The starting design, a 72-residue minibinder, sat across helices and loops of a bacterial histidine phosphatase family protein.

Target: MAKIYLVRHGKAAAGFDGHHDPGLDTLGQEQAARTAAALAPLGPLPLYSSPLARARETALPLADRWQTRIMIEPRVAEIPSPTTDLTARAEWLRAAMQGRWRDLGPELLAWRDALVASLLELPGDSVIVSHYVAINAAVGVATQDDRMVIFAPDNASVTVLETLRGELHVRALGASADTFVN

Starting design: MKLKELSIEELIQKLKDFFPNFIEQVEKQAKYFKENFTQAYQVIDENGKGALYILKKKDGKEEKFYAEDLFS

A model of the two together, with the target as the first chain:
Amino acid sequence: MAKIYLVRHGKAAAGFDGHHDPGLDTLGQEQAARTAAALAPLGPLPLYSSPLARARETALPLADRWQTRIMIEPRVAEIPSPTTDLTARAEWLRAAMQGRWRDLGPELLAWRDALVASLLELPGDSVIVSHYVAINAAVGVATQDDRMVIFAPDNASVTVLETLRGELHVRALGASADTFVN
Amino acid sequence: MKLKELSIEELIQKLKDFFPNFIEQVEKQAKYFKENFTQAYQVIDENGKGALYILKKKDGKEEKFYAEDLFS
């Protein structure tokens, strides 16, 4: 049995052309610091991040507190998009998010399976910095809910899952850093 | 590409229209927009479509926002 602390990255600066990998803005840095302070008493624990800058930078204050490395896990990255055109990406995402995983193609189902596998493979209690859709996918598998989006995790919020007998279970949804302080 | 001027209220309504099943998420973003910015622009193509917005504060500082950022 392992507790999985899924952190949505803090608020990021926007990229203009969709090829840019922006990091956190000033608010996102403050959010990351608050979440790190809230999680610090649990560890040190293994700390994983999506390869995207906004996720890595969200993990950094906790890595500094724990004096540990951030392990990059590509399987918890942002949901892939079929296009690099900004308007087409937004329209595709709008449509996909209103649907169910079973109606998406085999590539996206394989992406979700890889995401879930990465969580089930964790050696014990761990912190993972990831993204809105990835966190929803994990919760959806854990609750047998096939909708792509089932709740709205805030930036830098912590969703707590638990592994048991090869299955995921939800312990807490999308708590903010402020919630942990109390 | 062109810039289409929007009030903050018009921007919020455009996001609600674009993501009609995600009003709660848009309302959280709307609170942030109302508290921090006074003017918005949509970056649009010749057909009036675009997913990138530019928000401005009174002091002229600006922040870019993609519609998909709600769900990053």

Binder F18, F19, F22 and F71 leaned against the target helix carrying A90, R94 and M97, while the terminal S72 hydrogen-bonded to target R8, H9 and Y132. Binder K28, E63 and E68 formed salt bridges with target D154, K11 and R89, respectively. Nothing was measured; all structures and outcomes were computed. Each round mutated the best design so far, the baseline.

In round 1, the binder bearing Q29E+L52E was predicted to stick better and became the baseline. Previously without a steady partner, position 29 now bridged to target K11, while binder E63 lost that bridge. Position 52 left target F16 and only grazed L86. The new charge pairing may have helped, but neither mutation was tested alone.

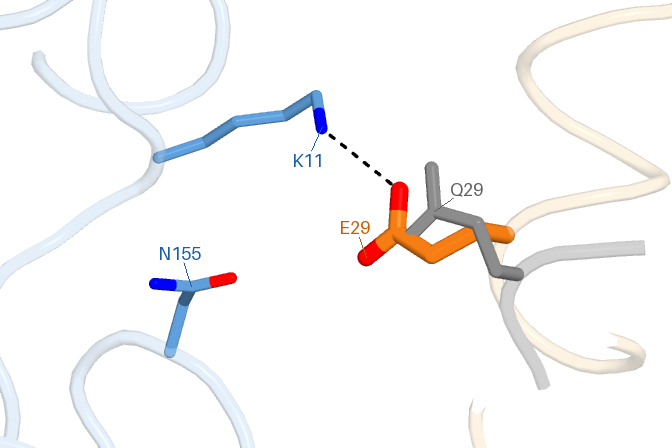
Q29E, with the old side chain gray, the new one orange, and target K11 and N155 blue. Each close-up shows one of several predicted models, with close polar atoms joined by dashes; only those that persist from model to model count as bonds in the text.

In round 2, the modelled complex with Y66V+E68D+D69Q was likely far tighter, and these mutations were carried forward too. V66 still touched target L86. The shorter D68 kept the bridge to target R89 and settled against A90 and L93. Position 69, formerly just brushing target R8, now lay against F16 and hydrogen-bonded to its backbone. Together they apparently fitted this surface more closely.

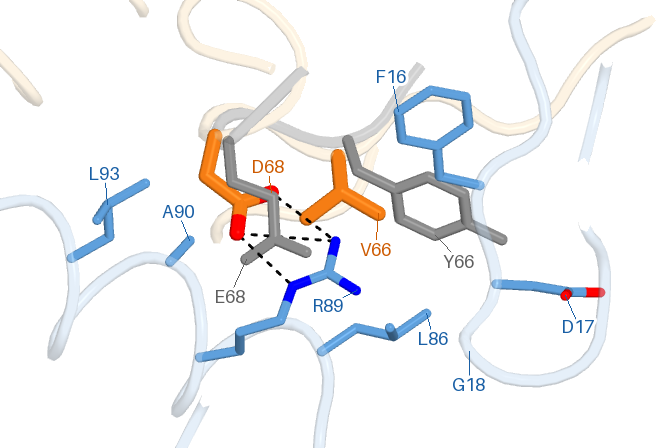
E68D and Y66V beside target F16, L86, R89, A90 and L93.

In round 3, given E52K+F71Y, predicted binding dropped sharply. Position 52 exchanged its contact with target L86 and hydrogen bond to T87 for contact with F16. Y71 kept target M97 and Y132 as neighbours. Either the charge reversal or a hydroxyl in greasy surroundings could have been costly.

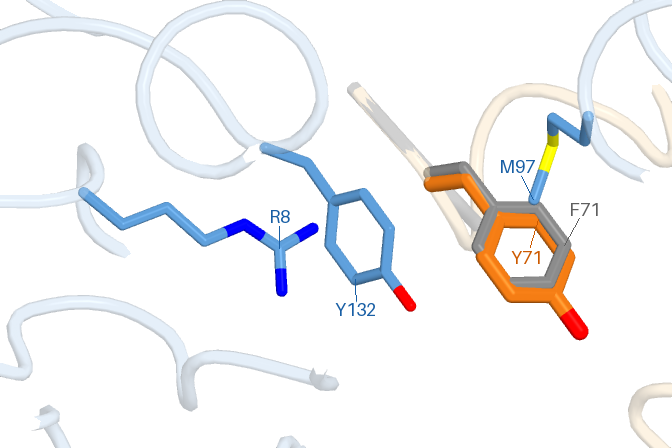
F71Y beside target R8, M97 and Y132.

Round 4's Q25E+Q39K variant was expected to bind about as well as the baseline and was not kept. Position 25 rested on target A152 as either amide or acid, and position 39 had no steady contact before or after.

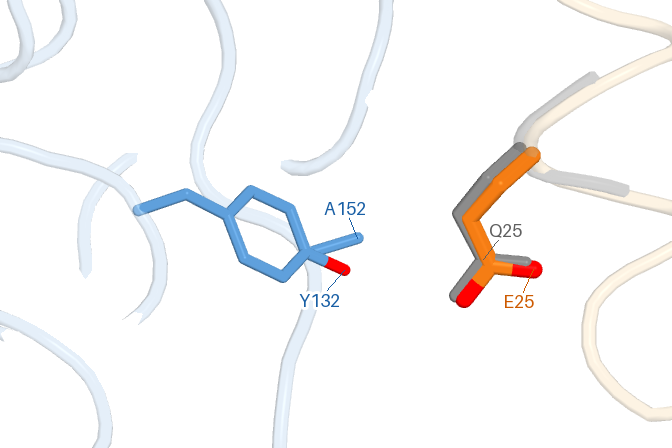
Q25E beside target Y132 and A152.

In round 5, Q69D+S72N was computed to be strongly affinity-reducing. D69 gained a bridge to target R89 but lost the hydrogen bond to F16. N72 lost serine's bonds to target R8, H9 and Y132, and the binder shifted. A new charge pair seemingly could not replace those anchors.

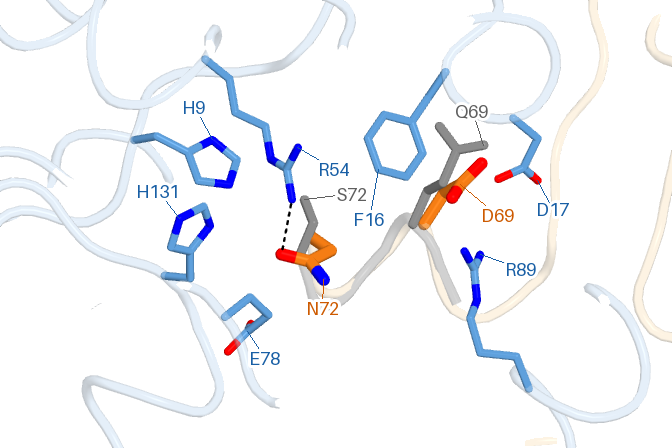
S72N and Q69D among target H9, F16, R54 and R89.

With round 6's F18M+K28R+A51I, the target was predicted to be held far more weakly. R28 kept the bridge to target D154 and added a bond to A152's backbone. However, M18 lost the ring's contacts with target A90 and E91, and I51 left target T87 for L86 and A90. Binder E29's bridge also vanished, so several causes were possible.

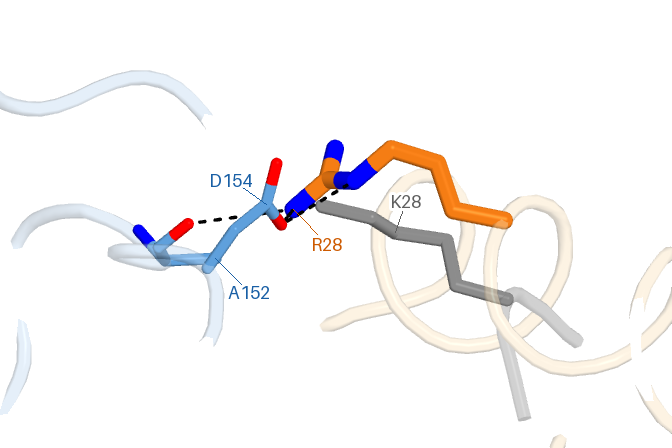
K28R beside target A152 and D154.

In round 7, the binder bearing V66E+S72Y was predicted to stick far worse. E66 gained a bridge to target R89 and a bond to F16's backbone. Y72 reached target E78, R89 and L93 but lost the backbone bond to Y132, suggesting that a bulky ring unsettled the binder's tail.

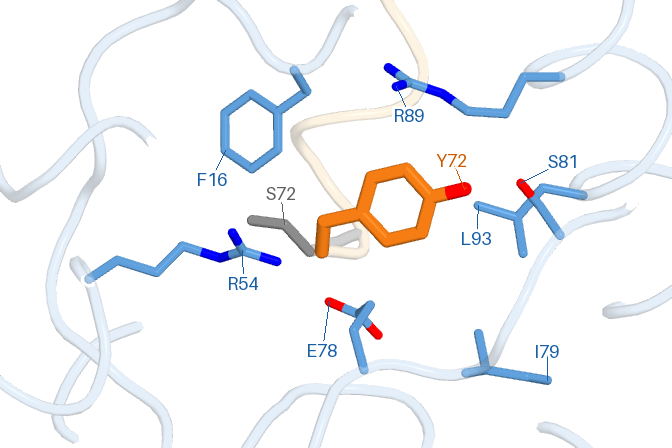
S72Y among target R54, E78, R89 and L93.

In round 8, the modelled complex with K64R+D68N was likely looser. R64 retained the backbone bond to target G15 and added contact with F16. N68 stayed against target A90 and L93 but, being neutral, lost the R89 bridge, a plausible cause of the decline.

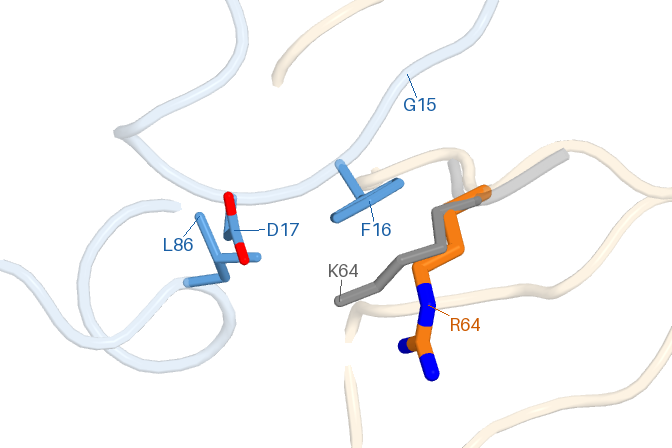
K64R beside target G15, F16 and D17.

In round 9, given F19W+N21D+Q25E, predicted binding stayed about level, and the baseline stood. The larger W19 extended from target R94 to L93 and M97, while binder D68 lost touch with that leucine, perhaps an even trade. D21 and E25 preserved contacts with target Q98 and A152, respectively.

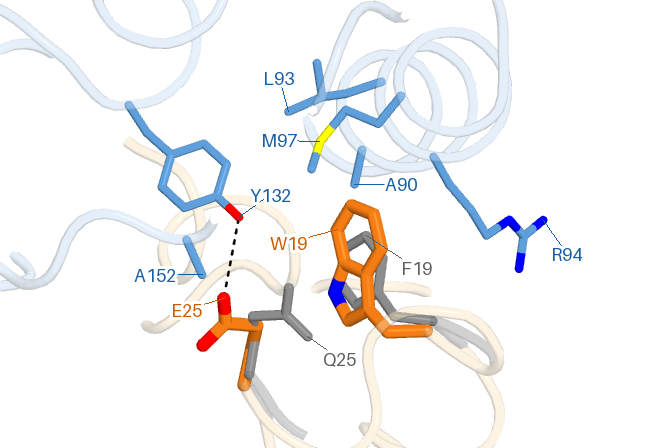
F19W and Q25E beside target L93, R94, M97 and A152.

Round 10's F22I+Q69K variant was expected to bind far less tightly. The smaller I22 still met target M97 but no longer V149. K69 gave up both its contact and its hydrogen bond with target F16, merely skimming R8. Either loss could have mattered.

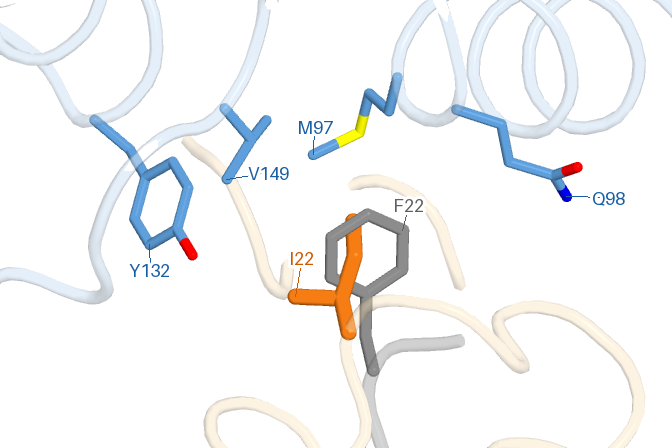
F22I beside target M97, Q98, Y132 and V149.

In round 11, Q69V+L70Q was predicted to reduce affinity greatly. No reliable placement emerged, so the new contacts were unknown. Valine's side chain cannot reproduce glutamine's hydrogen bond to target F16, though replacing L70, whose backbone had bonded to target R8, might also have hurt.

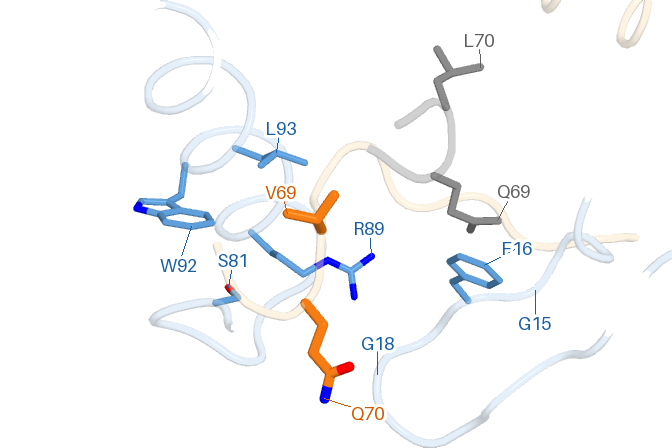
L70Q and Q69V overlaid on the earlier design's pose, near target F16, R89, W92 and L93.

With round 12's A51L+V66F+D68Q, the computed hold on the target was much weaker. F66 still met target L86, but L51 lost the backbone bond to target T87. Q68 bonded to target L86's backbone while losing R89 and L93, again hinting that the acid was useful.

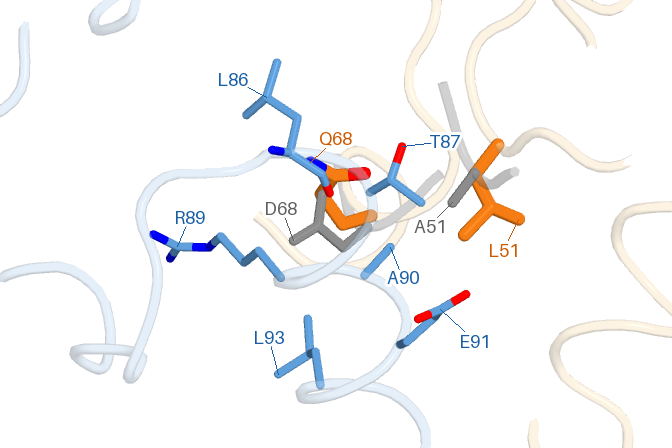
D68Q and A51L beside target L86, T87, R89, A90 and E91.

In round 13, the binder bearing F18L+F22W+F71Y was predicted to stick much worse. The phenylalanines had covered target A90, E91, R94, M97, Y132 and V149. The variant could not be placed with confidence, so a disrupted nonpolar fit was only a guess.

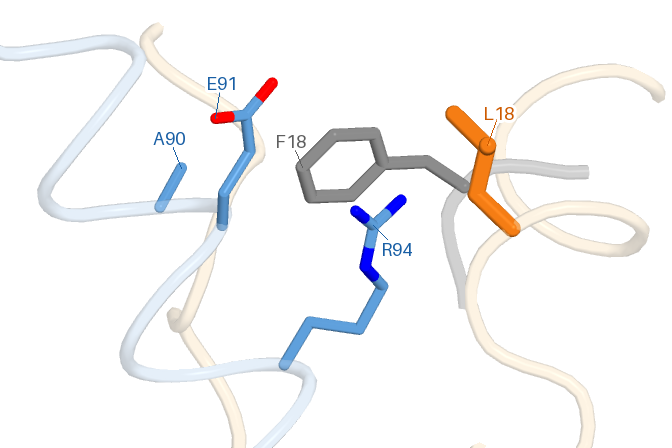
F18L overlaid on the earlier design's pose, near target A90, E91 and R94.

In round 14, the modelled complex with F18I+N21T+D68Y was likely far looser. I18 lost target A90 and E91, and T21 lost the hydrogen bond to target Q98. Y68 added contact with target F16 but could not form a salt bridge with R89. Extra bulk apparently did not repay these losses.

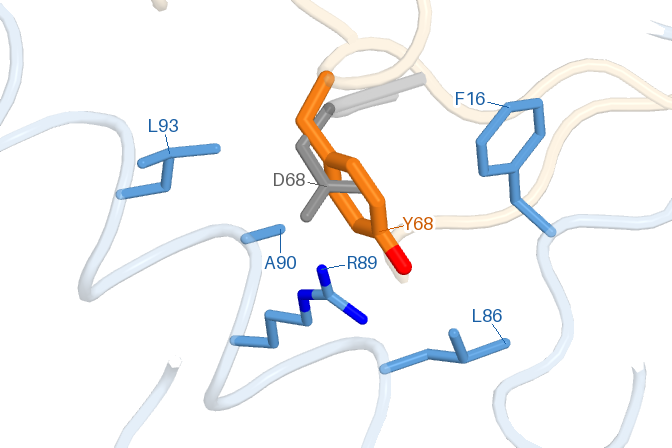
D68Y beside target F16, R89, A90 and L93.

In round 15, given N21S+Y32D, computed binding held roughly steady, leaving the baseline unchanged. S21 kept the hydrogen bond to target Q98. Position 32 swapped a hydrogen bond with target D25 for a bridge to target K11, possibly of similar worth.

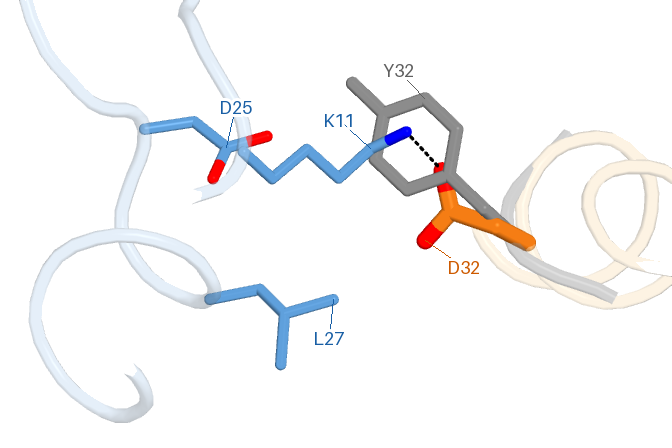
Y32D beside target K11, D25 and L27.

Round 16's E29Y+Y32M+S72E variant was expected to bind much less tightly. Y29 lost the bridge to target K11, and M32 the bond to target D25. E72 kept its backbone bonds and bridged to target R54, but lacked serine's side-chain bond to H9. The polar losses presumably outweighed that gain.

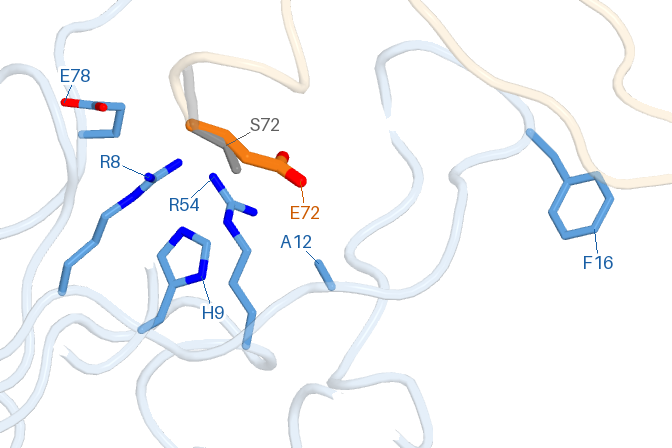
S72E among target R8, H9, R54 and E78.

In round 17, F18Y+F22Y+K64V was computed to be affinity-reducing. The rings kept their neighbours and added hydrogen bonds to target E91 and M97, and V64 kept the backbone bond to target G15. Binder N21 lay less closely against target Q98, and binder E52 lost its bond to target T87, but the contacts did not clearly explain the decline.

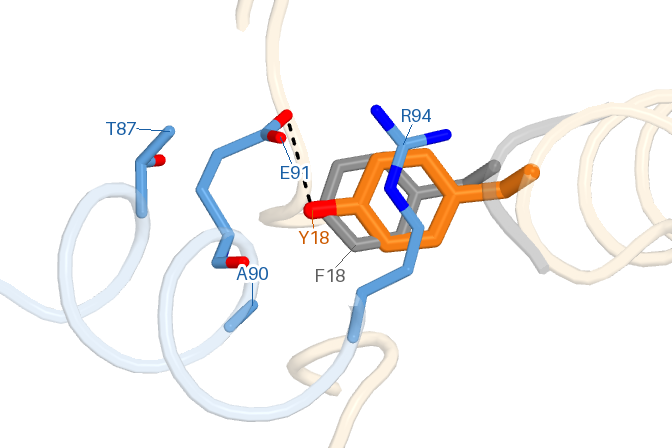
F18Y beside target A90, E91 and R94.

With round 18's Q25L+Q69L, the target was predicted to be held far more weakly. The glutamines had touched target A152 and F16, and no trustworthy arrangement emerged for the leucines. Losing the hydrogen-bonding amide at position 69 was a plausible cause.

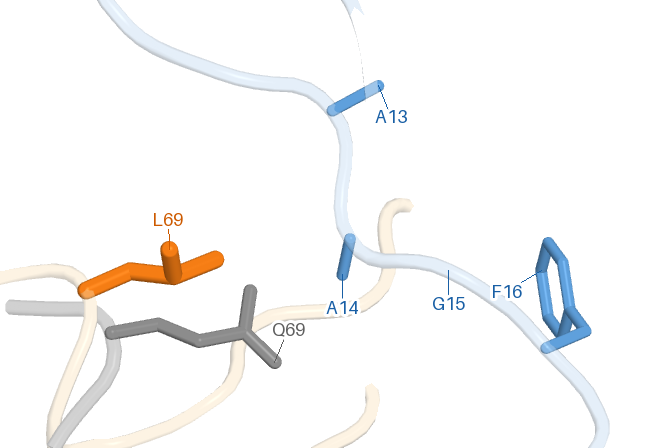
Q69L near target A13, A14, G15 and F16.

The best design overall came from round 2 and carried Q29E+L52E+Y66V+E68D+D69Q. It was predicted to bind far better than the start, with a confidently modelled interface.

Final design: MKLKELSIEELIQKLKDFFPNFIEQVEKEAKYFKENFTQAYQVIDENGKGAEYILKKKDGKEEKFVADQLFS

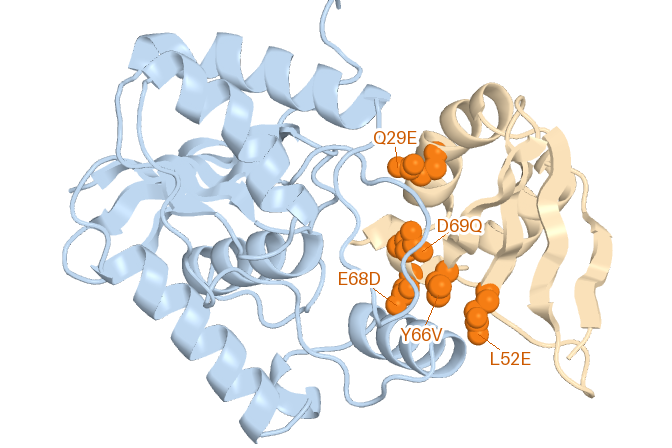
The final complex, target pale blue and binder pale orange, with side chains that differ from the start as orange spheres.

Because mutations came in groups, preferences at single positions remained inferences. The predictions favored phenylalanines at binder positions 18, 22 and 71, against the target surface around R94 and M97, and acids at 29 and 68, facing target K11 and R89. They also favored Q69 for bonding to target F16's backbone, a small S72 beside target R8, H9 and Y132, and A51, E52 and V66 along target L86 and T87.

Binder positions 19, 21, 25, 32 and 39 accepted some substitutions without predicted gain. The predictions disfavored variants that neutralized D68, replaced Q69, enlarged A51 or S72, or altered F18, F22 or F71, even when new contacts appeared.